Interviewer: The target is the single-stranded DNA-binding protein from 16SrIII: MINKVILVGRITKDPELYFINGNIPLVRFILAVNRNFINNEGDKEADFIRCVVWNKIAENLFKYVVKGSLIGVEGRIKVNVIDKDKEEKKFITEVQCQSIQYLDFKKEK

The starting nanobody is: EVQLQESGGGLVQAGGSLRLSCAASGSSFNILVMGWYRQAPGKQREVVAVIRKDGGPRYVDSVKGRFTISRDNAKNTVYLQMNSLKPEDTAVYYCNVVIDIRNGLEEWGKGTLVTVSS

This is the structural model for those sequences.
């Protein structure tokens, strides 16, 4: 079945690299994606999208980007279900990134 | 072409310290990111620490508080101060520099062996 996400946005903090399951690298990050309109207070709102990236792509993200970097994300949606306290299910939606495009190049003199 | 010269590896007892250095030389170039990777026997090479031209160091959790990366932009040299060394830090340590992210232009050193005995 079709499951595709394409986003352009800015990472909200410096990336942190984690290793799980016997040394598999990953980065979890929040991507701020601006909406195409201005709200009633004159502010431009953003959607904050939870993303995860693995393996070499995670190491490259950790190496290349800083808070505020503009990146393109191609991936798929994954929903995790957490049954906390057996009274209420919690749904955590993440974009599983399959490729990253680095869009914010600072040319040095 | 950028050439990397690593130094500072060796044998040290657990709890000890070593300082690695890596000088980049060659044609005029702008090094965006410098870093250290390591490869233990039978394992894949993994990132340890990186530092961008504009400052901030970054570390993997396993070395935070024990290792310090720094760079001297005038000398194109990156350093890794390794304190409180553990046997699990035993690996070949590689210097890495990134020149151009878009083209994937980066260079690697030949590695320097760090052995931490108990």
């Amino acid at each position: 079945m079709i499951n595709k996400v394409i986003l352009v946005g800015r990472i909200t903090k410096d990336p942190e690299l984690y290793f799980i399951n016997g040394n598999i690298p990953l980065v979890r990050f929040i991507l701020a994606v601006n909406r195409n309109f201005i709200n009633n207070e004159g502010d431009k709102e953003a959607d904050f999208i939870r993303c995860v990236v693995w393996n070499k792509i995670a190491e490259n993200l950790f190496k290349y980007v800083v808070k505020g970097s503009l990146i393109g994300v191609e991936g798929r949606i994954k929903v995790n279900v957490i049954d906390k306290d057996k009274e209420e299910k919690k749904f955590i939606t993440e974009v599983q990134c399959q490729s990253i495009q680095y869009l914010d190049f600072k040319k040095e003199k | 072409e950028v050439q990397l010269q690593e130094s500072g590896g060796g044998l040290v007892q657990a709890g000890g310290s070593l300082r690695l250095s890596c000088a980049a030389s060659g044609s005029s170039f702008n090094i965006l990111v410098m870093g250290w990777y390591r490869q233990a026997p039978g394992k894949q090479r993994e990132v340890v620490a990186v530092i961008r031209k504009d400052g901030g160091p970054r570390y993997v959790d396993s070395v935070k508080g024990r290792f310090t990366i720094s760079r001297d932009n005038a000398k194109n040299t990156v350093y890794l101060q390794m304190n409180s060394l553990k046997p699990e830090d035993t690996a070949v340590y590689y210097c890495n520099v990134v020149i151009d992210i878009r083209n994937g232009l980066e260079e690697w050193g030949k590695g320097t062996l760090v052995t931490v005995s108990s």

Designer: All structures and binding outcomes here are predictions, with no experimental measurements behind them.

Interviewer: Numbering sequentially along each chain, the first mutant is V33L, in the binder's CDR1. Val33 rests against target Lys63. What does leucine do?

Designer: It is predicted to be deleterious, so the parent sequence stays. The mutant cannot be placed reliably on the target. Leucine branches farther from the backbone than valine, and that shape may fit poorly beside the lysine.

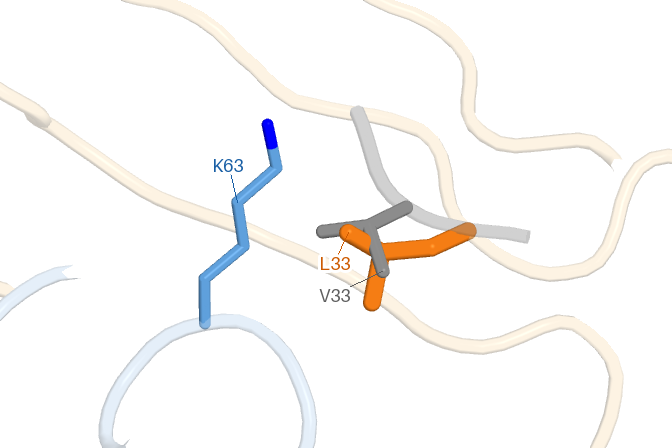
V33L beside target Lys63, with the old side chain gray, the new one orange and target residues blue. These views use one predicted model apiece and draw its polar contacts as dashes; the description keeps to bonds found in a majority of the models.

Interviewer: What about D100S in CDR3, where Asp100 has no steady contact with the target?

Designer: Predicted affinity increases greatly, and this becomes the parent sequence. Ser100 hydrogen-bonds to target Glu108, although binder Ile101 loses contact with target Phe105. The replacement probably removes repulsion between acidic side chains while supplying a hydrogen-bond donor.

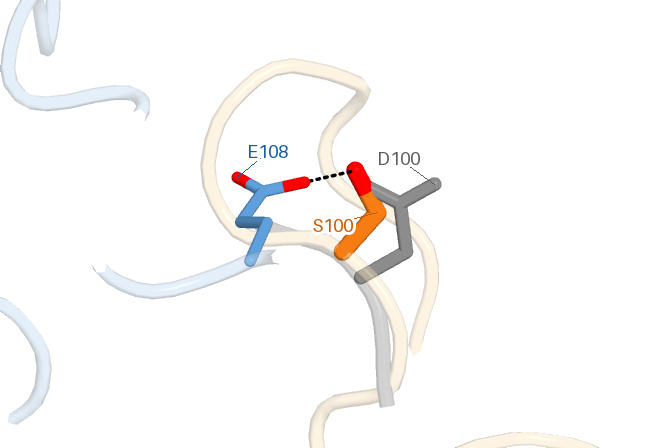
D100S with target Glu108.

Interviewer: Binder Val50, in CDR2, lies against target Lys63. How does V50E fare?

Designer: It is strongly disfavored by the calculation, and no dependable binding arrangement emerges. Glutamate near lysine might suggest a salt bridge, but burying a carboxylate in a snug nonpolar contact may cost more than the pairing returns.

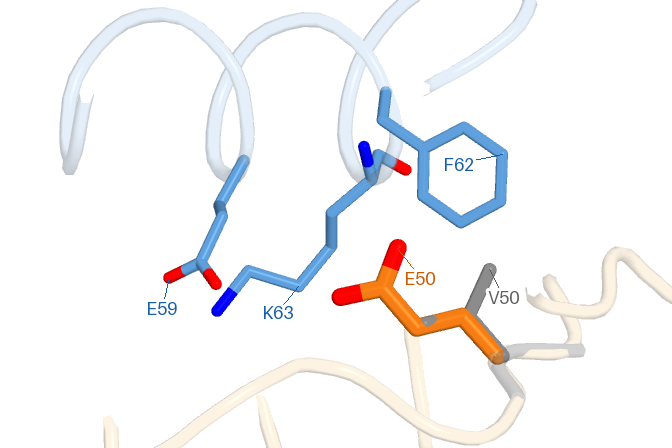
V50E laid onto the parent's pose, with target Glu59, Phe62 and Lys63.

Interviewer: Next is L32D+R58K+Y59K. Binder Leu32 touches target Glu108. In CDR2, Tyr59 grazes target Phe62, while Arg58 forms a salt bridge with target Asp14, lies against Pro15 and Phe62, and hydrogen-bonds to the backbone of Phe62 and Val65.

Designer: That is a large predicted loss, with no trustworthy pose. Lysine probably cannot reproduce the hydrogen bonds of arginine's broad guanidinium group, and Asp32 may repel target Glu108. The replacements come together, so none can be blamed alone.

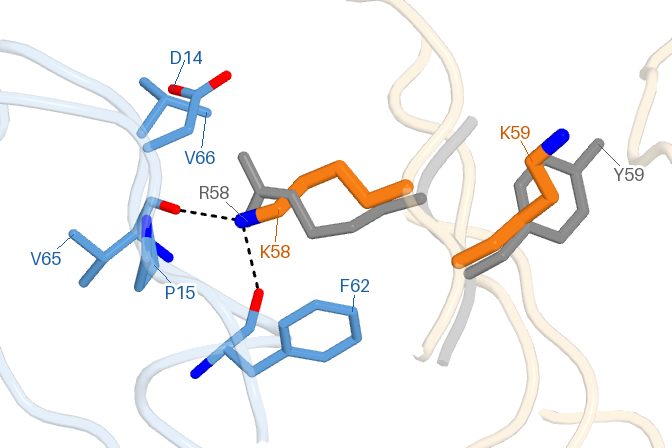
R58K+Y59K with target Asp14, Pro15, Phe62, Val65 and Val66.

Interviewer: And G56S? This CDR2 glycine makes no lasting target contact.

Designer: It is predicted to be neutral and is not kept. Ser56 finds no partner either, presumably because it lies too far from the target.

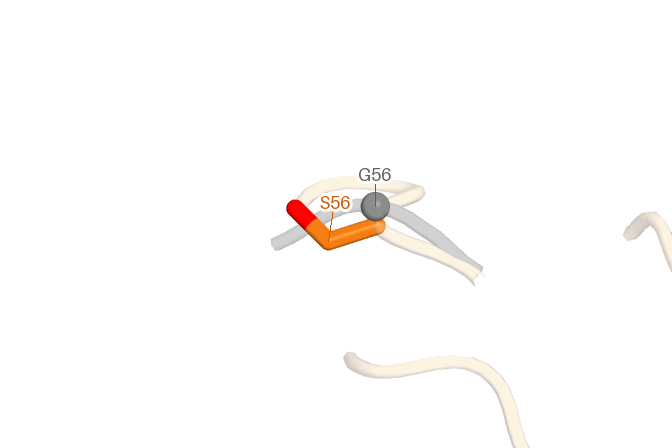
G56S, with no target residue near enough to draw.

Interviewer: In CDR3, Arg102 leans on target Phe105, and its backbone hydrogen-bonds to target Glu108. What happens with R102K?

Designer: Predicted affinity is essentially unchanged, and the parent sequence stands. Lysine keeps both interactions, which suggests that the backbone and the nonpolar part of the side chain matter more here than the guanidinium.

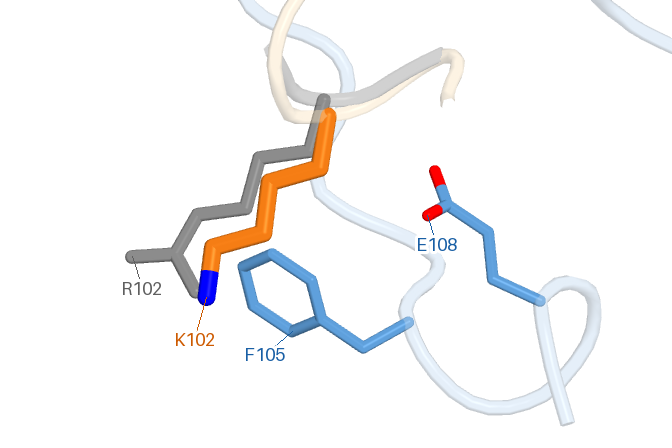
R102K with target Phe105 and Glu108.

Interviewer: Consider R52I+Y59W+I101Q. In CDR2, Arg52 contacts target Val66 and Tyr59 brushes Phe62. In CDR3, Ile101 sits against target Tyr64 and Tyr102, with its backbone bonded to Glu108.

Designer: Predicted affinity decreases sharply. The pose is too uncertain to read contacts from. Polar glutamine may suit the target's tyrosines less well than isoleucine, but losing Arg52 or adding a bulky tryptophan could also be responsible.

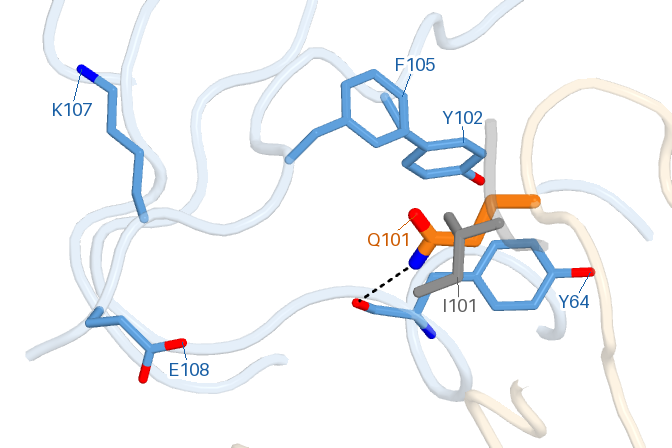
I101Q with target Tyr64, Tyr102, Phe105, Lys107 and Glu108.

Interviewer: What does G104Q do? Gly104, in CDR3, has no stable partner on the target.

Designer: It brings a predicted gain and joins D100S in the parent sequence. Gln104 lies against target Tyr64 and Tyr102, and binder Arg52 regains a hydrogen bond to the backbone of target Tyr64. The new side chain probably covers aromatic surface that glycine cannot reach.

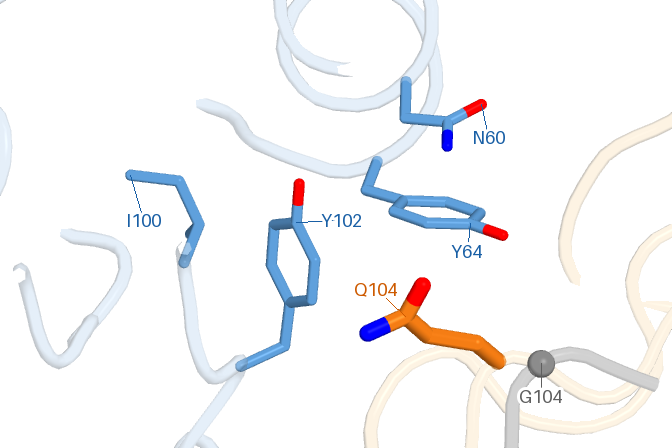
G104Q with target Asn60, Tyr64, Ile100 and Tyr102.

Interviewer: G56S comes up on this new parent sequence, with binder Gly56 still lacking a steady contact. What is the result?

Designer: The calculation again has no preference, so glycine stays. Serine still does not engage the target, and the change in CDR3 seems to have no bearing on this position.

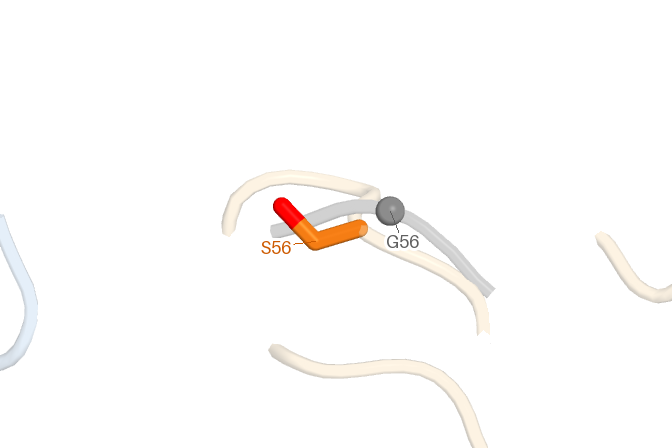
G56S on the updated parent, with no target residue within drawing distance.

Interviewer: Binder Asn96, at the start of CDR3, hydrogen-bonds to target Lys63. How about N96S?

Designer: Predicted affinity decreases. Ser96 makes no consistent contact, and binder Val33 also loses touch with Lys63. Serine is probably too short to reach the lysine and hold it among its neighbors.

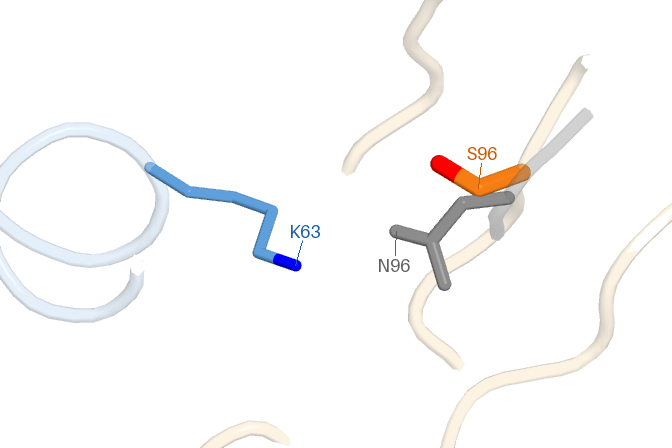
N96S with target Lys63.

Interviewer: Then E106Y. Glu106, in CDR3, forms a salt bridge with target Lys63, and both touches and hydrogen-bonds to target Tyr64.

Designer: That mutant is predicted to be strongly deleterious. Tyr106 only skims Tyr64, the salt bridge is gone, and binder Gln104 loses its own contact with Tyr64. An uncharged ring apparently cannot replace a carboxylate that serves both the lysine and the tyrosine.

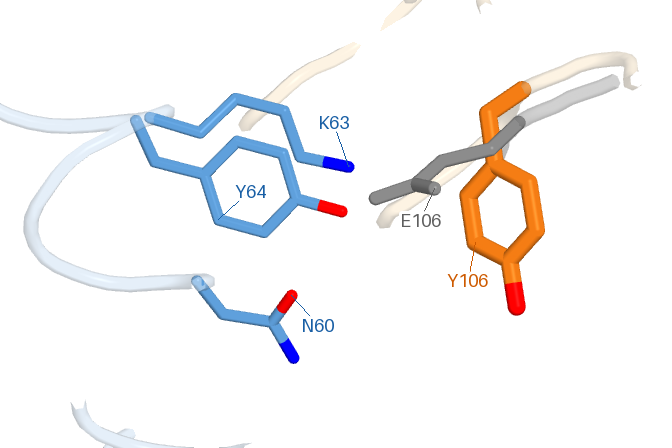
E106Y with target Asn60, Lys63 and Tyr64.

Interviewer: What of N30D+L32N+R52K? In CDR1, Asn30 lightly touches target Glu108 and Leu32 rests on it. Binder Arg52 contacts target Val66 and the backbone of Tyr64.

Designer: The predicted loss is large. Lys52 keeps the arginine's contacts, but Asp30 has no steady partner and Asn32 only brushes target Lys107. Binder Arg58 also loses its packing against target Asp14. Added negative charge near Glu108 and loss of the leucine contact are plausible causes, though this mutant does not separate them.

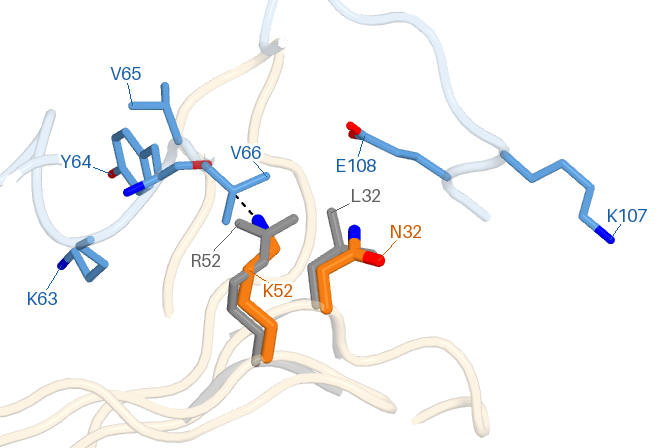
L32N+R52K with target Lys63, Tyr64, Val65, Val66, Lys107 and Glu108.

Interviewer: Now S28T+V33I+R102V. Binder Ser28, in CDR1, has no regular contact, Val33 meets target Lys63, and Arg102 lies on target Phe105.

Designer: The combination is predicted to be beneficial and becomes the parent sequence. Thr28 stays unengaged, while Ile33 reaches target Tyr64 as well as Lys63. Val102 touches target Phe105 and Glu108, and its backbone hydrogen-bonds to the latter. Elsewhere, binder Asn30 gains a bond to the Glu108 backbone, and framework Val47 loses contact with target Phe62. Better packing at binder positions 33 and 102 may explain the gain, but no single replacement can take the credit.

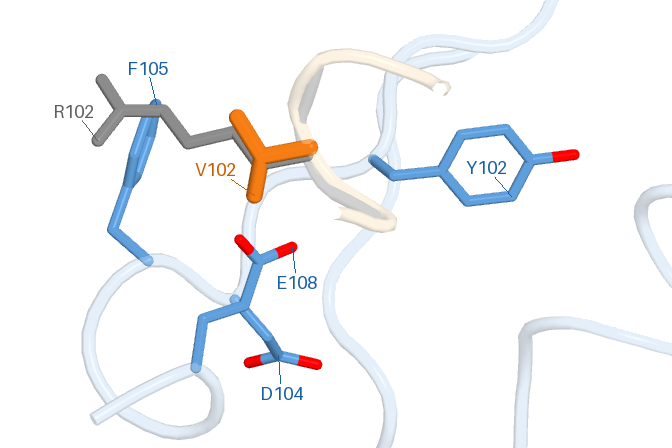
R102V with target Tyr102, Asp104, Phe105 and Glu108.

Interviewer: How does I33V+R58G+E106R compare? Binder Ile33 and Glu106 both engage target Lys63 and Tyr64, while Arg58 spans target Asp14, Pro15, Phe62 and Val65.

Designer: It is heavily disfavored by the calculation, which yields no convincing complex. Glycine removes the side chain behind the Arg58 network, and Arg106 would put positive charge beside target Lys63. Either seems likelier to matter than the return to valine, though their effects are not isolated.

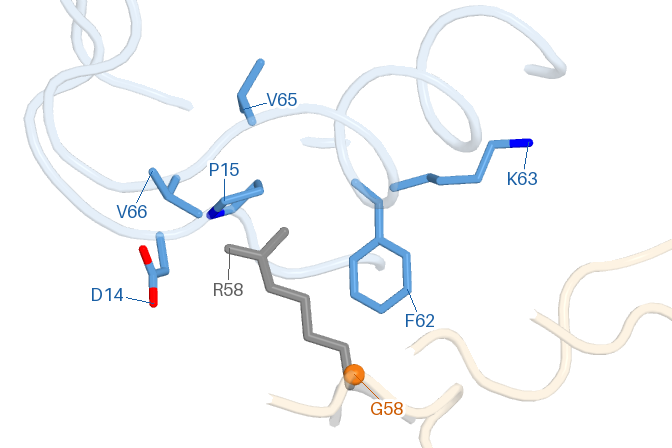
R58G laid onto the parent's pose, with target Asp14, Pro15, Phe62, Lys63, Val65 and Val66.

Interviewer: Binder Val50 still sits against target Lys63. What does V50P give?

Designer: A neutral prediction, so valine is retained. Pro50 contacts target Phe62 and Lys63, and framework Tyr37 adds packing against Lys63. The position seems to accept compact, nonpolar residues, but the extra contacts bring no clear predicted gain.

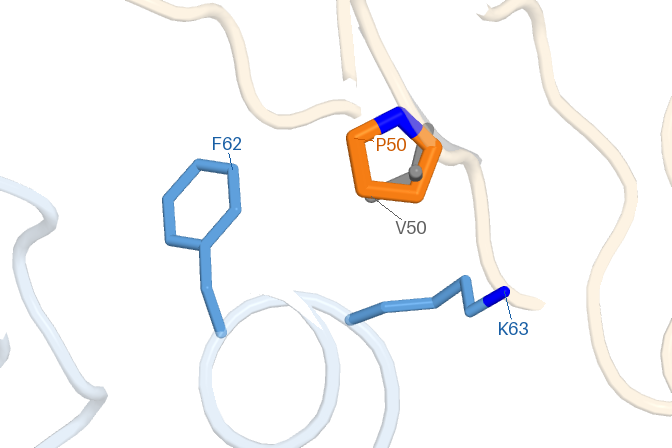
V50P with target Phe62 and Lys63.

Interviewer: And N30S, where binder Asn30 hydrogen-bonds to the backbone of target Glu108?

Designer: Predicted affinity holds about level, and the parent sequence is unchanged. Ser30 loses the bond without finding another. Perhaps that bond is exposed enough for water to replace it at little cost.

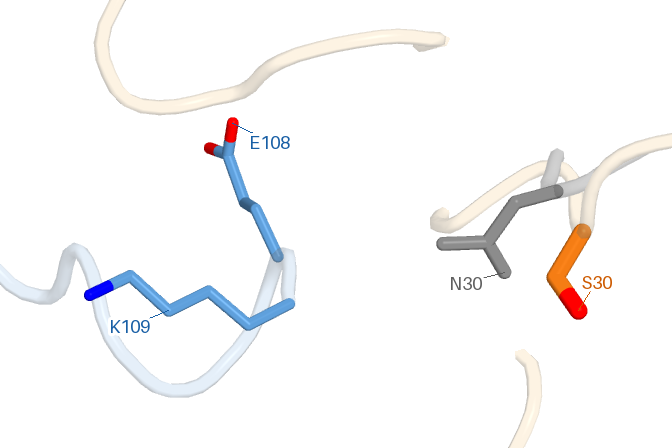
N30S with target Glu108 and Lys109.

Interviewer: What happens with I33F? Binder Ile33 nestles against target Lys63 and Tyr64.

Designer: Predicted affinity decreases steeply. Phe33 contacts target Tyr64 and Phe105 but leaves Lys63. Binder Val47 and Ile101 regain target Phe62 and Phe105, respectively, yet binder Val98 loses Lys63, Gln104 loses Tyr102, and Asn30 loses its bond to Glu108. The ring is probably too bulky and shifts the surrounding interface.

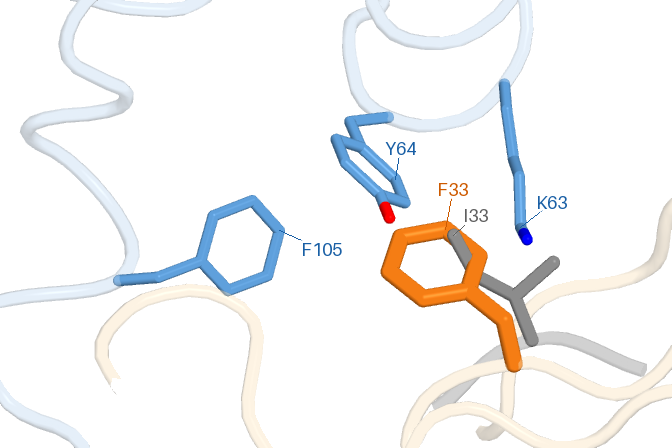
I33F with target Lys63, Tyr64 and Phe105.

Interviewer: Which design comes out best overall?

Designer: The one carrying S28T+V33I+D100S+R102V+G104Q, which shows a large predicted gain over the start and a confidently modelled interface. Its sequence is: EVQLQESGGGLVQAGGSLRLSCAASGSTFNILIMGWYRQAPGKQREVVAVIRKDGGPRYVDSVKGRFTISRDNAKNTVYLQMNSLKPEDTAVYYCNVVISIVNQLEEWGKGTLVTVSS

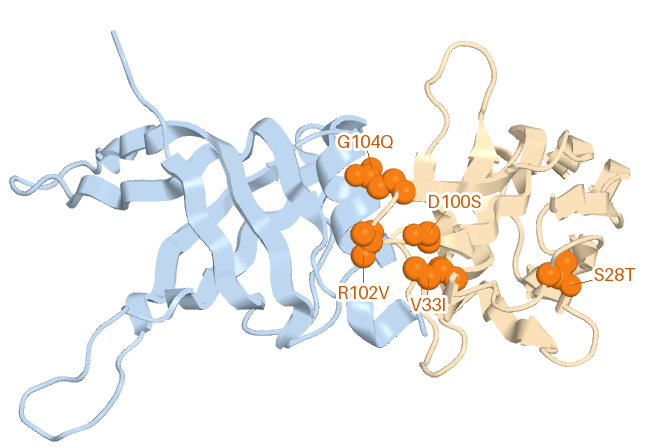
The final complex, with the target pale blue, the binder pale orange and side chains that differ from the start as orange spheres.

Interviewer: So what does this target want from a binder?

Designer: The predictions favor surrounding Lys63 and Tyr64 on the target's helix. Binder Tyr37, Asn96 and Glu106 give the lysine polar partners, while Ile33, Val50 and Val98 supply nonpolar packing. Position 33 appears to suit valine or isoleucine, and position 50 valine or proline. Alongside, binder Arg58 links target Asp14 to the backbone around the helix end, and Arg52 covers target Val66, though both arginines are replaced only in combinations.

Target Tyr64, Tyr102 and Phe105 offer aromatic surface for binder Ile101, Val102 and Gln104 to cover. Near target Glu108, the calculation prefers a small neutral hydrogen-bond donor at binder position 100, while positions 30 and 56 tolerate serine. It disfavors leucine or phenylalanine at 33, glutamate at 50, shortening Asn96, giving up the carboxylate at 106, and probably any added acidic side chain facing target Glu108.